# Side-chain swaps in a minibinder against a PRORP repeat region

The target was the pentacotripeptide-repeat region of a PRORP domain-containing protein from Selaginella moellendorffii.

Target sequence: MNLEGFRPNDFTFSSILGSCSVEQGTVIHQCIASSVFTSDTTVQNALLNMYAKAGKIQRAKDLFDGIQKRTLVSWTTMITAYSQHGRHEEALEIFKNMILEGFEPDDITFISILNACSHAGLLYQGWFYYTCMSEDHKLPVSQEHHACMIDLLVKAGWMSHAEDFLRRLPSHSDPILWRILLNACSMHGEVARAARVTEIMSKLEPNDDSHLVLLSNVYKTSFSQGFRVLGG

Starting binder: NRLEELLDELKELMKEAMENAEEFQDIIQRIIKERKKSRRSGGSSSSAKRISRLFKILHALAEEAEEIHKKMKDVVEQIFEVEKEEAQ

In silico complex, binder last:
Amino acid sequence: MNLEGFRPNDFTFSSILGSCSVEQGTVIHQCIASSVFTSDTTVQNALLNMYAKAGKIQRAKDLFDGIQKRTLVSWTTMITAYSQHGRHEEALEIFKNMILEGFEPDDITFISILNACSHAGLLYQGWFYYTCMSEDHKLPVSQEHHACMIDLLVKAGWMSHAEDFLRRLPSHSDPILWRILLNACSMHGEVARAARVTEIMSKLEPNDDSHLVLLSNVYKTSFSQGFRVLGG
Amino acid sequence: NRLEELLDELKELMKEAMENAEEFQDIIQRIIKERKKSRRSGGSSSSAKRISRLFKILHALAEEAEEIHKKMKDVVEQIFEVEKEEAQ
Repeated sequence: MNLEGFRPNDFTFSSILGSCSVEQGTVIHQCIASSVFTSDTTVQNALLNMYAKAGKIQRAKDLFDGIQKRTLVSWTTMITAYSQHGRHEEALEIFKNMILEGFEPDDITFISILNACSHAGLLYQGWFYYTCMSEDHKLPVSQEHHACMIDLLVKAGWMSHAEDFLRRLPSHSDPILWRILLNACSMHGEVARAARVTEIMSKLEPNDDSHLVLLSNVYKTSFSQGFRVLGG
Repeated sequence: NRLEELLDELKELMKEAMENAEEFQDIIQRIIKERKKSRRSGGSSSSAKRISRLFKILHALAEEAEEIHKKMKDVVEQIFEVEKEEAQ
């Protein structure tokens, strides 16, 4: 039989799991469970990633709990999976356990954690982890990390703190960050702040007027909605 | 007659808000036009000064808008109180 000459290895399973459907991956998982590869770290992490991307979070967690020798990939895959699927408290719990086990989080892990804090409205925890990232772990802070922090502040209603944070950044020239604040100004009806932010963005983007169009539409929409309520 | 006075005040505030919104929109469009003009000519000190003056006007209109909106909110609250008392 031609199949008797075939000998799959951990690389073979990892490659197949990276491209298969969840239905196919579940069958492959059953095959792995009865093989010598059941404890292989590369294969276990490939299964973990397959279930996580498919949204089978409980199956991913069950597998994760059964991994005897977890790697950084094991931890980061679970944290990212929980964060991307709105399971913010679970992401934070896995992160705390990762630290207790002595693993060093990377900057991508902190993106997932700060994003979880922002969606959960955990202002203090978000600031604590941001500080830990830069001071304790000495990781590079990207504009994505800054965006999470601005989003956290504006969701908490701390609009002046968000503006101050932006102004202090060495890279306060990134118009994406200012656009987050501008959008929040429209949500909170802060026309004067929106005008200040728009002037800053105008200097940063001399060839793009989209922020001025946004300001115009936001003011018109806010006034019109208040006018409809009063006029009935 | 208190209600009639409040409704007349609200109507006047709504007129002021509409005039402010029209001026705000006009200033934004003038800023856009001046910026486009500056891009075509490669920028100038006089163009930068005109844009700065327009933003100064925009900031004043924004402050006025917030003041008008605060007054409108206060008048609406008073209207609700009068209507509540008359319903007793």

All structures and binding effects, however plausible, were predicted rather than measured.

Trial 1. M14K replaced a helix 1 methionine that lay against target Phe227. With this swap, the binder was expected to bind more tightly, and it became the parent, the design on which further swaps were made. Lys14 kept the contact, and binder Gln25 settled against target Ser216. Lysine may have covered the ring with its carbon chain while presenting its charge to water.

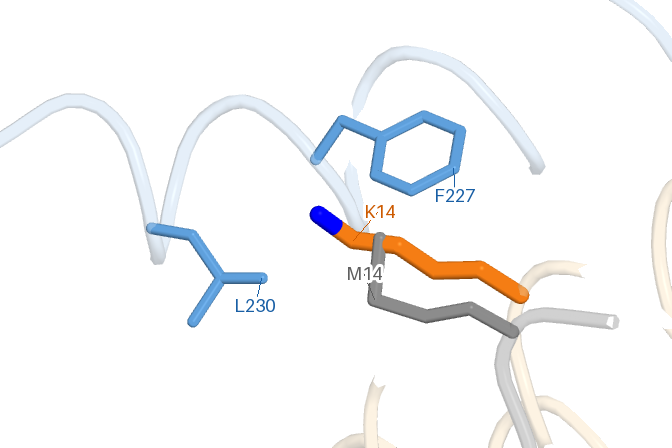
M14K beside target Phe227 and Leu230, with the old side chain gray, the new one orange and target residues blue. Each close-up shows one of several predicted models, with close polar atoms joined by dashes; the text counts only contacts that most of the models share.

Trial 2. R39M+L58Q changed both helices. Binder Arg39 had formed a salt bridge with target Asp209, hydrogen-bonded to the Pro206 backbone and touched Asn207, while binder Leu58 had grazed target Leu215. Under these swaps, predicted affinity moved sharply downward. The variant could not be placed reliably on the target. Losing arginine's polar bonds was a plausible cause, though neither swap was tested alone.

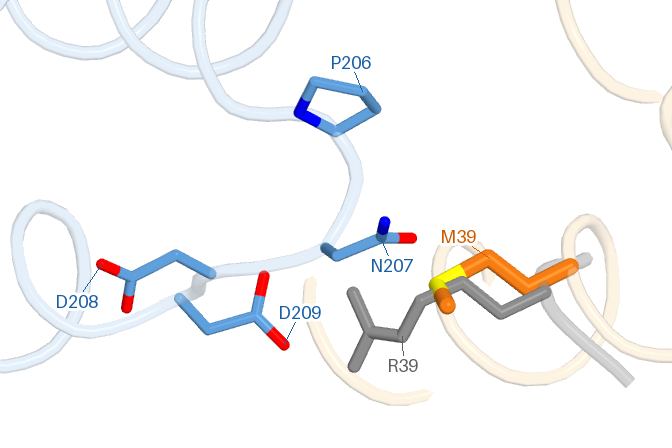
R39M with target Pro206, Asn207, Asp208 and Asp209.

Trial 3. A21Y enlarged a helix 1 alanine that touched target Tyr219 and made a backbone hydrogen bond to it. Computed affinity increased relative to the parent, and the swap was kept. Tyr21 lacked that bond but spread across target Tyr219, Lys220 and Phe223, probably burying surface that a methyl group could not reach.

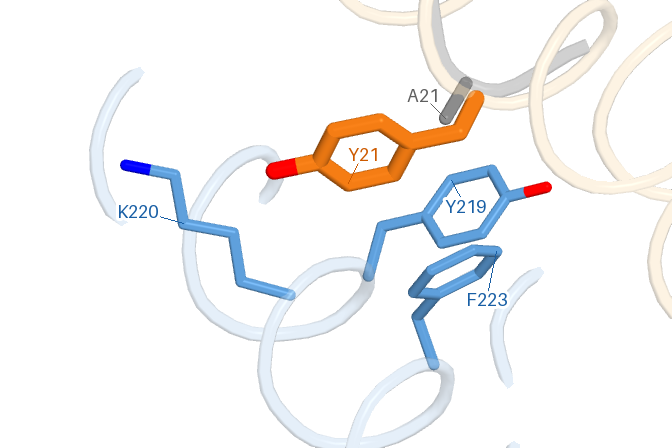
A21Y with target Tyr219, Lys220 and Phe223.

Trial 4. F55V+A62P altered helix 2, where Phe55 had covered target Thr198, Glu199, Ser202 and Leu212, and Ala62 had met target Val191 and Ala192. In this model, the pair appeared to leave the binder worse at binding. Val55 retained only target Glu199, Pro62 touched target Val191 and Tyr219, and binder Phe24, Ile31 and Ala65 lost contacts. Either reduced bulk or proline's strain on the helix could have been responsible.

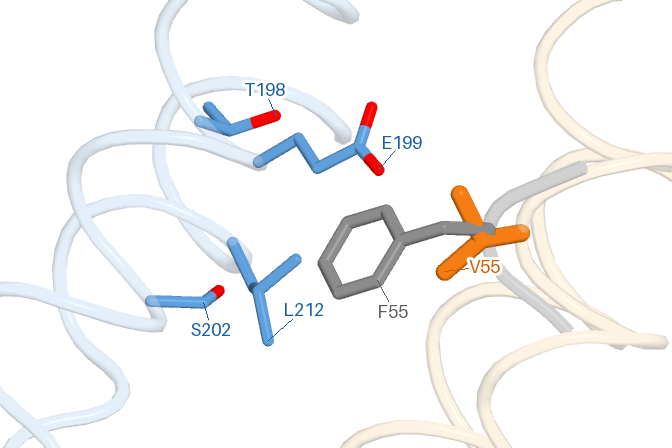
F55V with target Thr198, Glu199, Ser202 and Leu212.

Trial 5. I31Y replaced a helix 1 isoleucine resting on target Leu212. With tyrosine there, the binder was predicted to hold the target far less firmly. No dependable bound arrangement emerged, so the new contacts were unknown. The long ring and its hydroxyl may not have fitted a space suited to a compact aliphatic group.

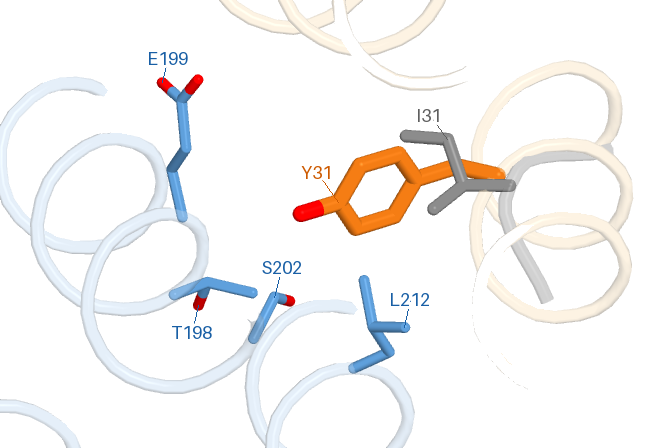
I31Y laid onto the parent's pose, with target Thr198, Glu199, Ser202 and Leu212.

Trial 6. A62T changed the helix 2 alanine adjoining target Val191 and Ala192. As far as predicted binding went, the swap was about neutral, and it was not kept. Thr62 touched the same residues. Binder Glu66 lost its hydrogen bonds to their backbone, while binder Arg35 gained contact with target Leu212. The site seemed to tolerate a small branched side chain without profiting from it.

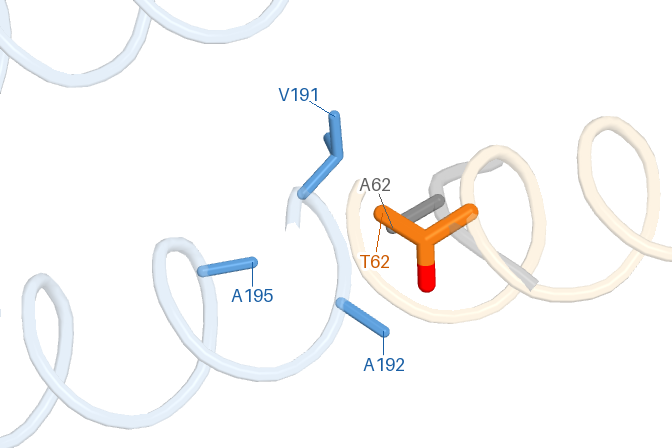
A62T with target Val191, Ala192 and Ala195.

Trial 7. R39W replaced the helix 1 arginine that engaged target Pro206, Asn207 and Asp209. With R39W, the binder was expected to bind less tightly. Trp39 kept only the Asn207 contact, and binder Gln25 and Ile28 lost some packing. As the methionine variant had suggested, uncharged bulk was probably a poor substitute for the salt bridge and backbone hydrogen bond.

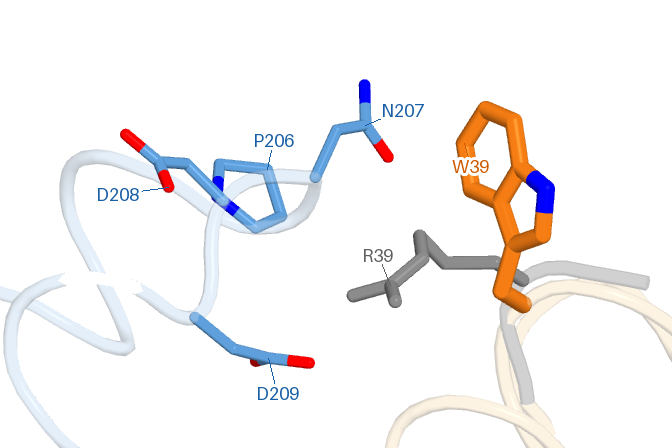
R39W with target Pro206, Asn207, Asp208 and Asp209.

Trial 8. K36R exchanged a helix 1 lysine that only brushed target Asp209. Under this swap, modelled affinity hardly moved, and the parent stayed. Arg36 was equally peripheral, so trading one positive group for another apparently added nothing.

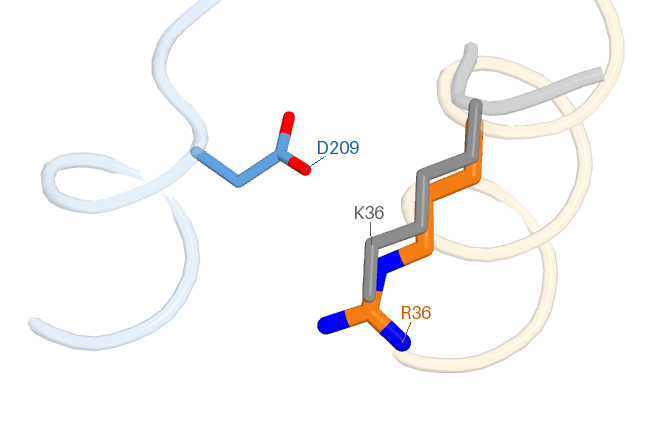
K36R with target Asp209.

Trial 9. R35H shortened a helix 1 arginine that hydrogen-bonded to the backbone of target Ser202, Glu205 and Asp208, leaned on Pro206 and paired with the charge of Asp209. Predicted affinity decreased greatly relative to the parent. His35 hydrogen-bonded to target Ser202 and Asp209, but the backbone network and salt bridge were gone. Histidine was probably too short and too weakly charged to sustain them.

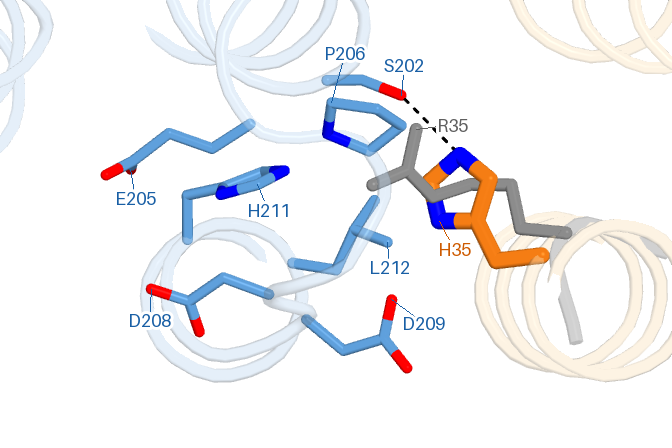
R35H with nearby target residues, including Ser202, Glu205, Pro206, Asp208 and Asp209.

Trial 10. F55H changed the helix 2 ring lying over target Thr198, Glu199, Ser202 and Leu212. In the model, this left the binder worse at binding. His55 still met Thr198 and Glu199 and hydrogen-bonded to Ser202, but no longer reached Leu212. Valine had lost that contact too, suggesting that the site favored a large nonpolar group.

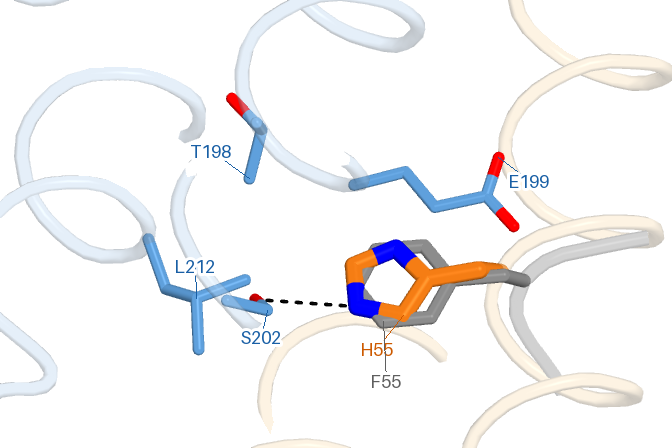
F55H with target Thr198, Glu199, Ser202 and Leu212.

Trial 11. A62I+H69F altered helix 2, where Ala62 touched target Val191 and Ala192 and His69 skimmed target Gly226. With both swaps, the modelled binder held the target more firmly and became the parent. Ile62 kept alanine's partners, while Phe69 lay among target Phe223, Gly226, Phe227 and Leu230. Nearby, binder Ala65 reached target Phe223, and binder Leu61 gained a backbone hydrogen bond to target Tyr219. Phenylalanine plausibly filled the hollow over the glycine, although its effect was not separated from isoleucine's.

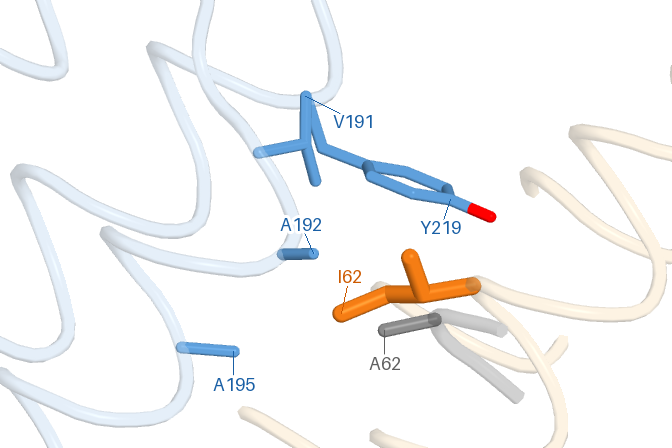
A62I with target Val191, Ala192, Ala195 and Tyr219.

Trial 12. R35Y replaced the helix 1 arginine, which now bonded to the backbone of target Ser202, Glu205, Pro206 and Asp208, paired with Asp209 and touched Leu212. For predicted binding, the swap was detrimental. Tyr35 merely rested against Ser202 and Pro206, and binder Arg39 also lost its polar bonds. Like histidine, tyrosine seemed unable to replace a charged group donating hydrogen bonds in several directions.

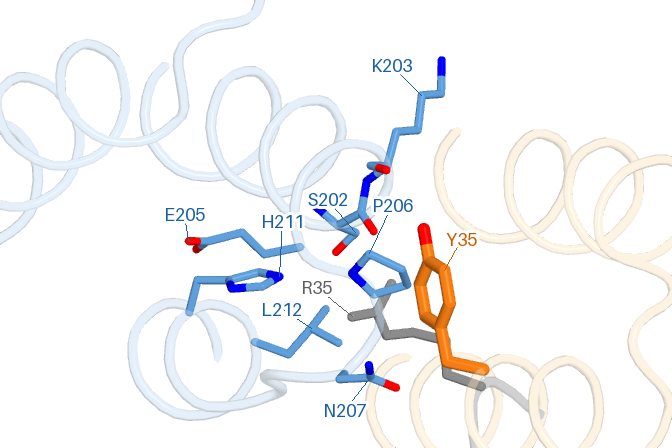
R35Y with nearby target residues, including Ser202, Glu205, Pro206 and Leu212.

Trial 13. M18Y+F80K changed a helix 1 methionine touching target Phe227 and a helix 2 phenylalanine with no lasting target contact. With these swaps, the binder was expected to bind about as tightly, and neither was kept. Tyr18 and binder Ala17 both reached target Phe223 and Phe227, while Lys80 stayed unengaged. Binder Leu61 and Ala65 lost their recently gained contacts, perhaps cancelling any benefit.

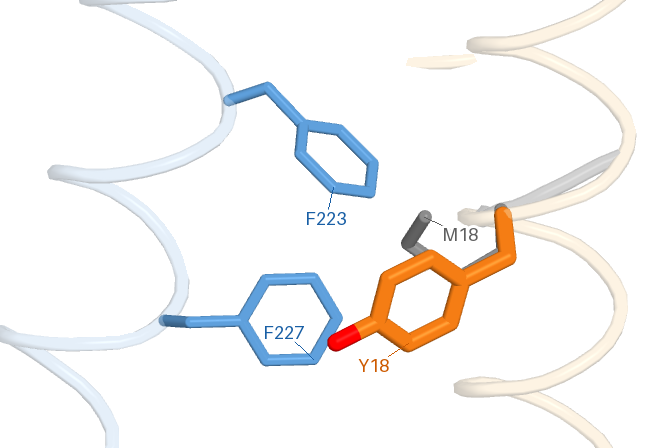
M18Y with target Phe223 and Phe227.

Trial 14. Q25S+F69G shortened Gln25 in helix 1, which hydrogen-bonded to target Ser216, and removed the helix 2 ring over target Gly226 and its neighbors. Under the pair, computed affinity moved downward. Neither new residue kept a persistent target contact. Lost hydrogen bonds, an emptied hollow and glycine's tendency to loosen helices could each have contributed.

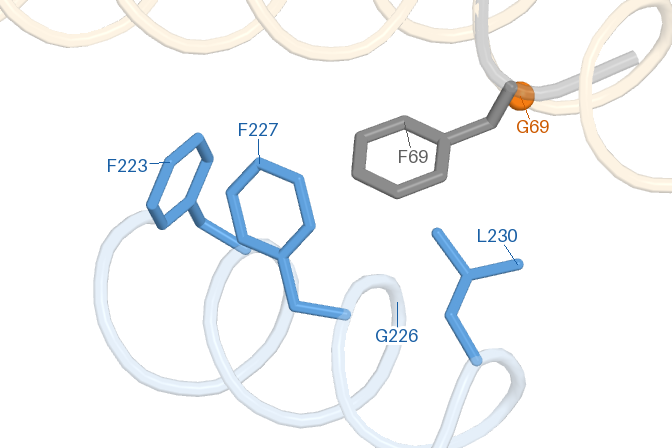
F69G with target Phe223, Gly226, Phe227 and Leu230.

Trial 15. E66M replaced a helix 2 glutamate that had no stable target contact in this parent. Predicted affinity roughly matched the parent's, and the swap was dropped. Met66 reached target Phe227, but binder Met18 left that ring and binder Met72 left target Leu230. Packing appeared to have been redistributed rather than improved.

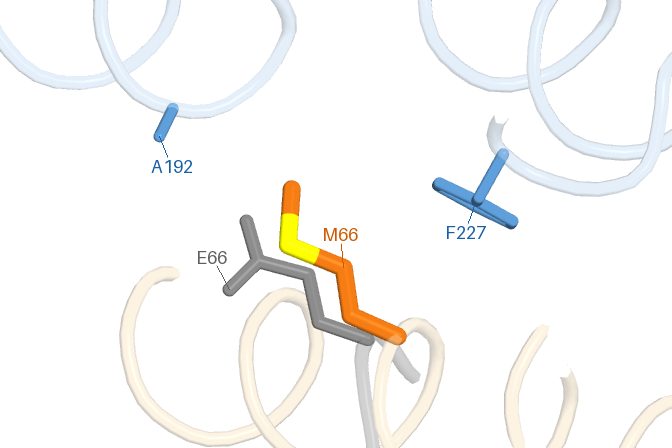
E66M with target Ala192 and Phe227.

The best design carried M14K+A21Y+A62I+H69F. It was predicted to bind far better than the starting binder, with a confidently modelled interface.

Final binder: NRLEELLDELKELKKEAMENYEEFQDIIQRIIKERKKSRRSGGSSSSAKRISRLFKILHALIEEAEEIFKKMKDVVEQIFEVEKEEAQ

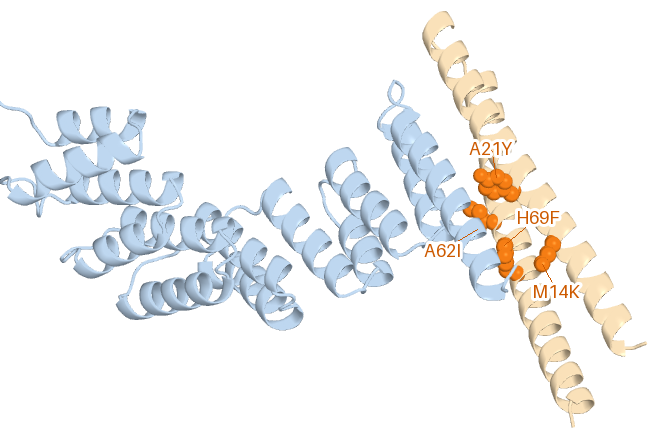
The final complex, with the target pale blue, the binder pale orange and side chains that differ from the start as orange spheres.

The predictions favored a binder with a charged end and an aromatic end. At the charged end, binder Arg35 and Arg39 engaged target Asp209 and the backbone of the adjoining loop, and every variant replacing either fared worse. In the middle, binder Ile31 and Phe55 supplied aliphatic and aromatic cover for target Leu212, while binder Gln25 hydrogen-bonded to target Ser216. At the aromatic end, the target helix from Tyr219 to Leu230 favored binder Tyr21 and Lys14, and probably Phe69, which arrived together with Ile62.

The predictions argued against trading those arginines for rings, putting tyrosine at binder position 31, or making position 55 smaller or more polar. Proline at 62 and glycine at 69 also looked unfavorable, though each was tried only in a pair. The swaps tried at binder positions 18, 36, 66 and 80 brought no predicted gain, even where they added contacts.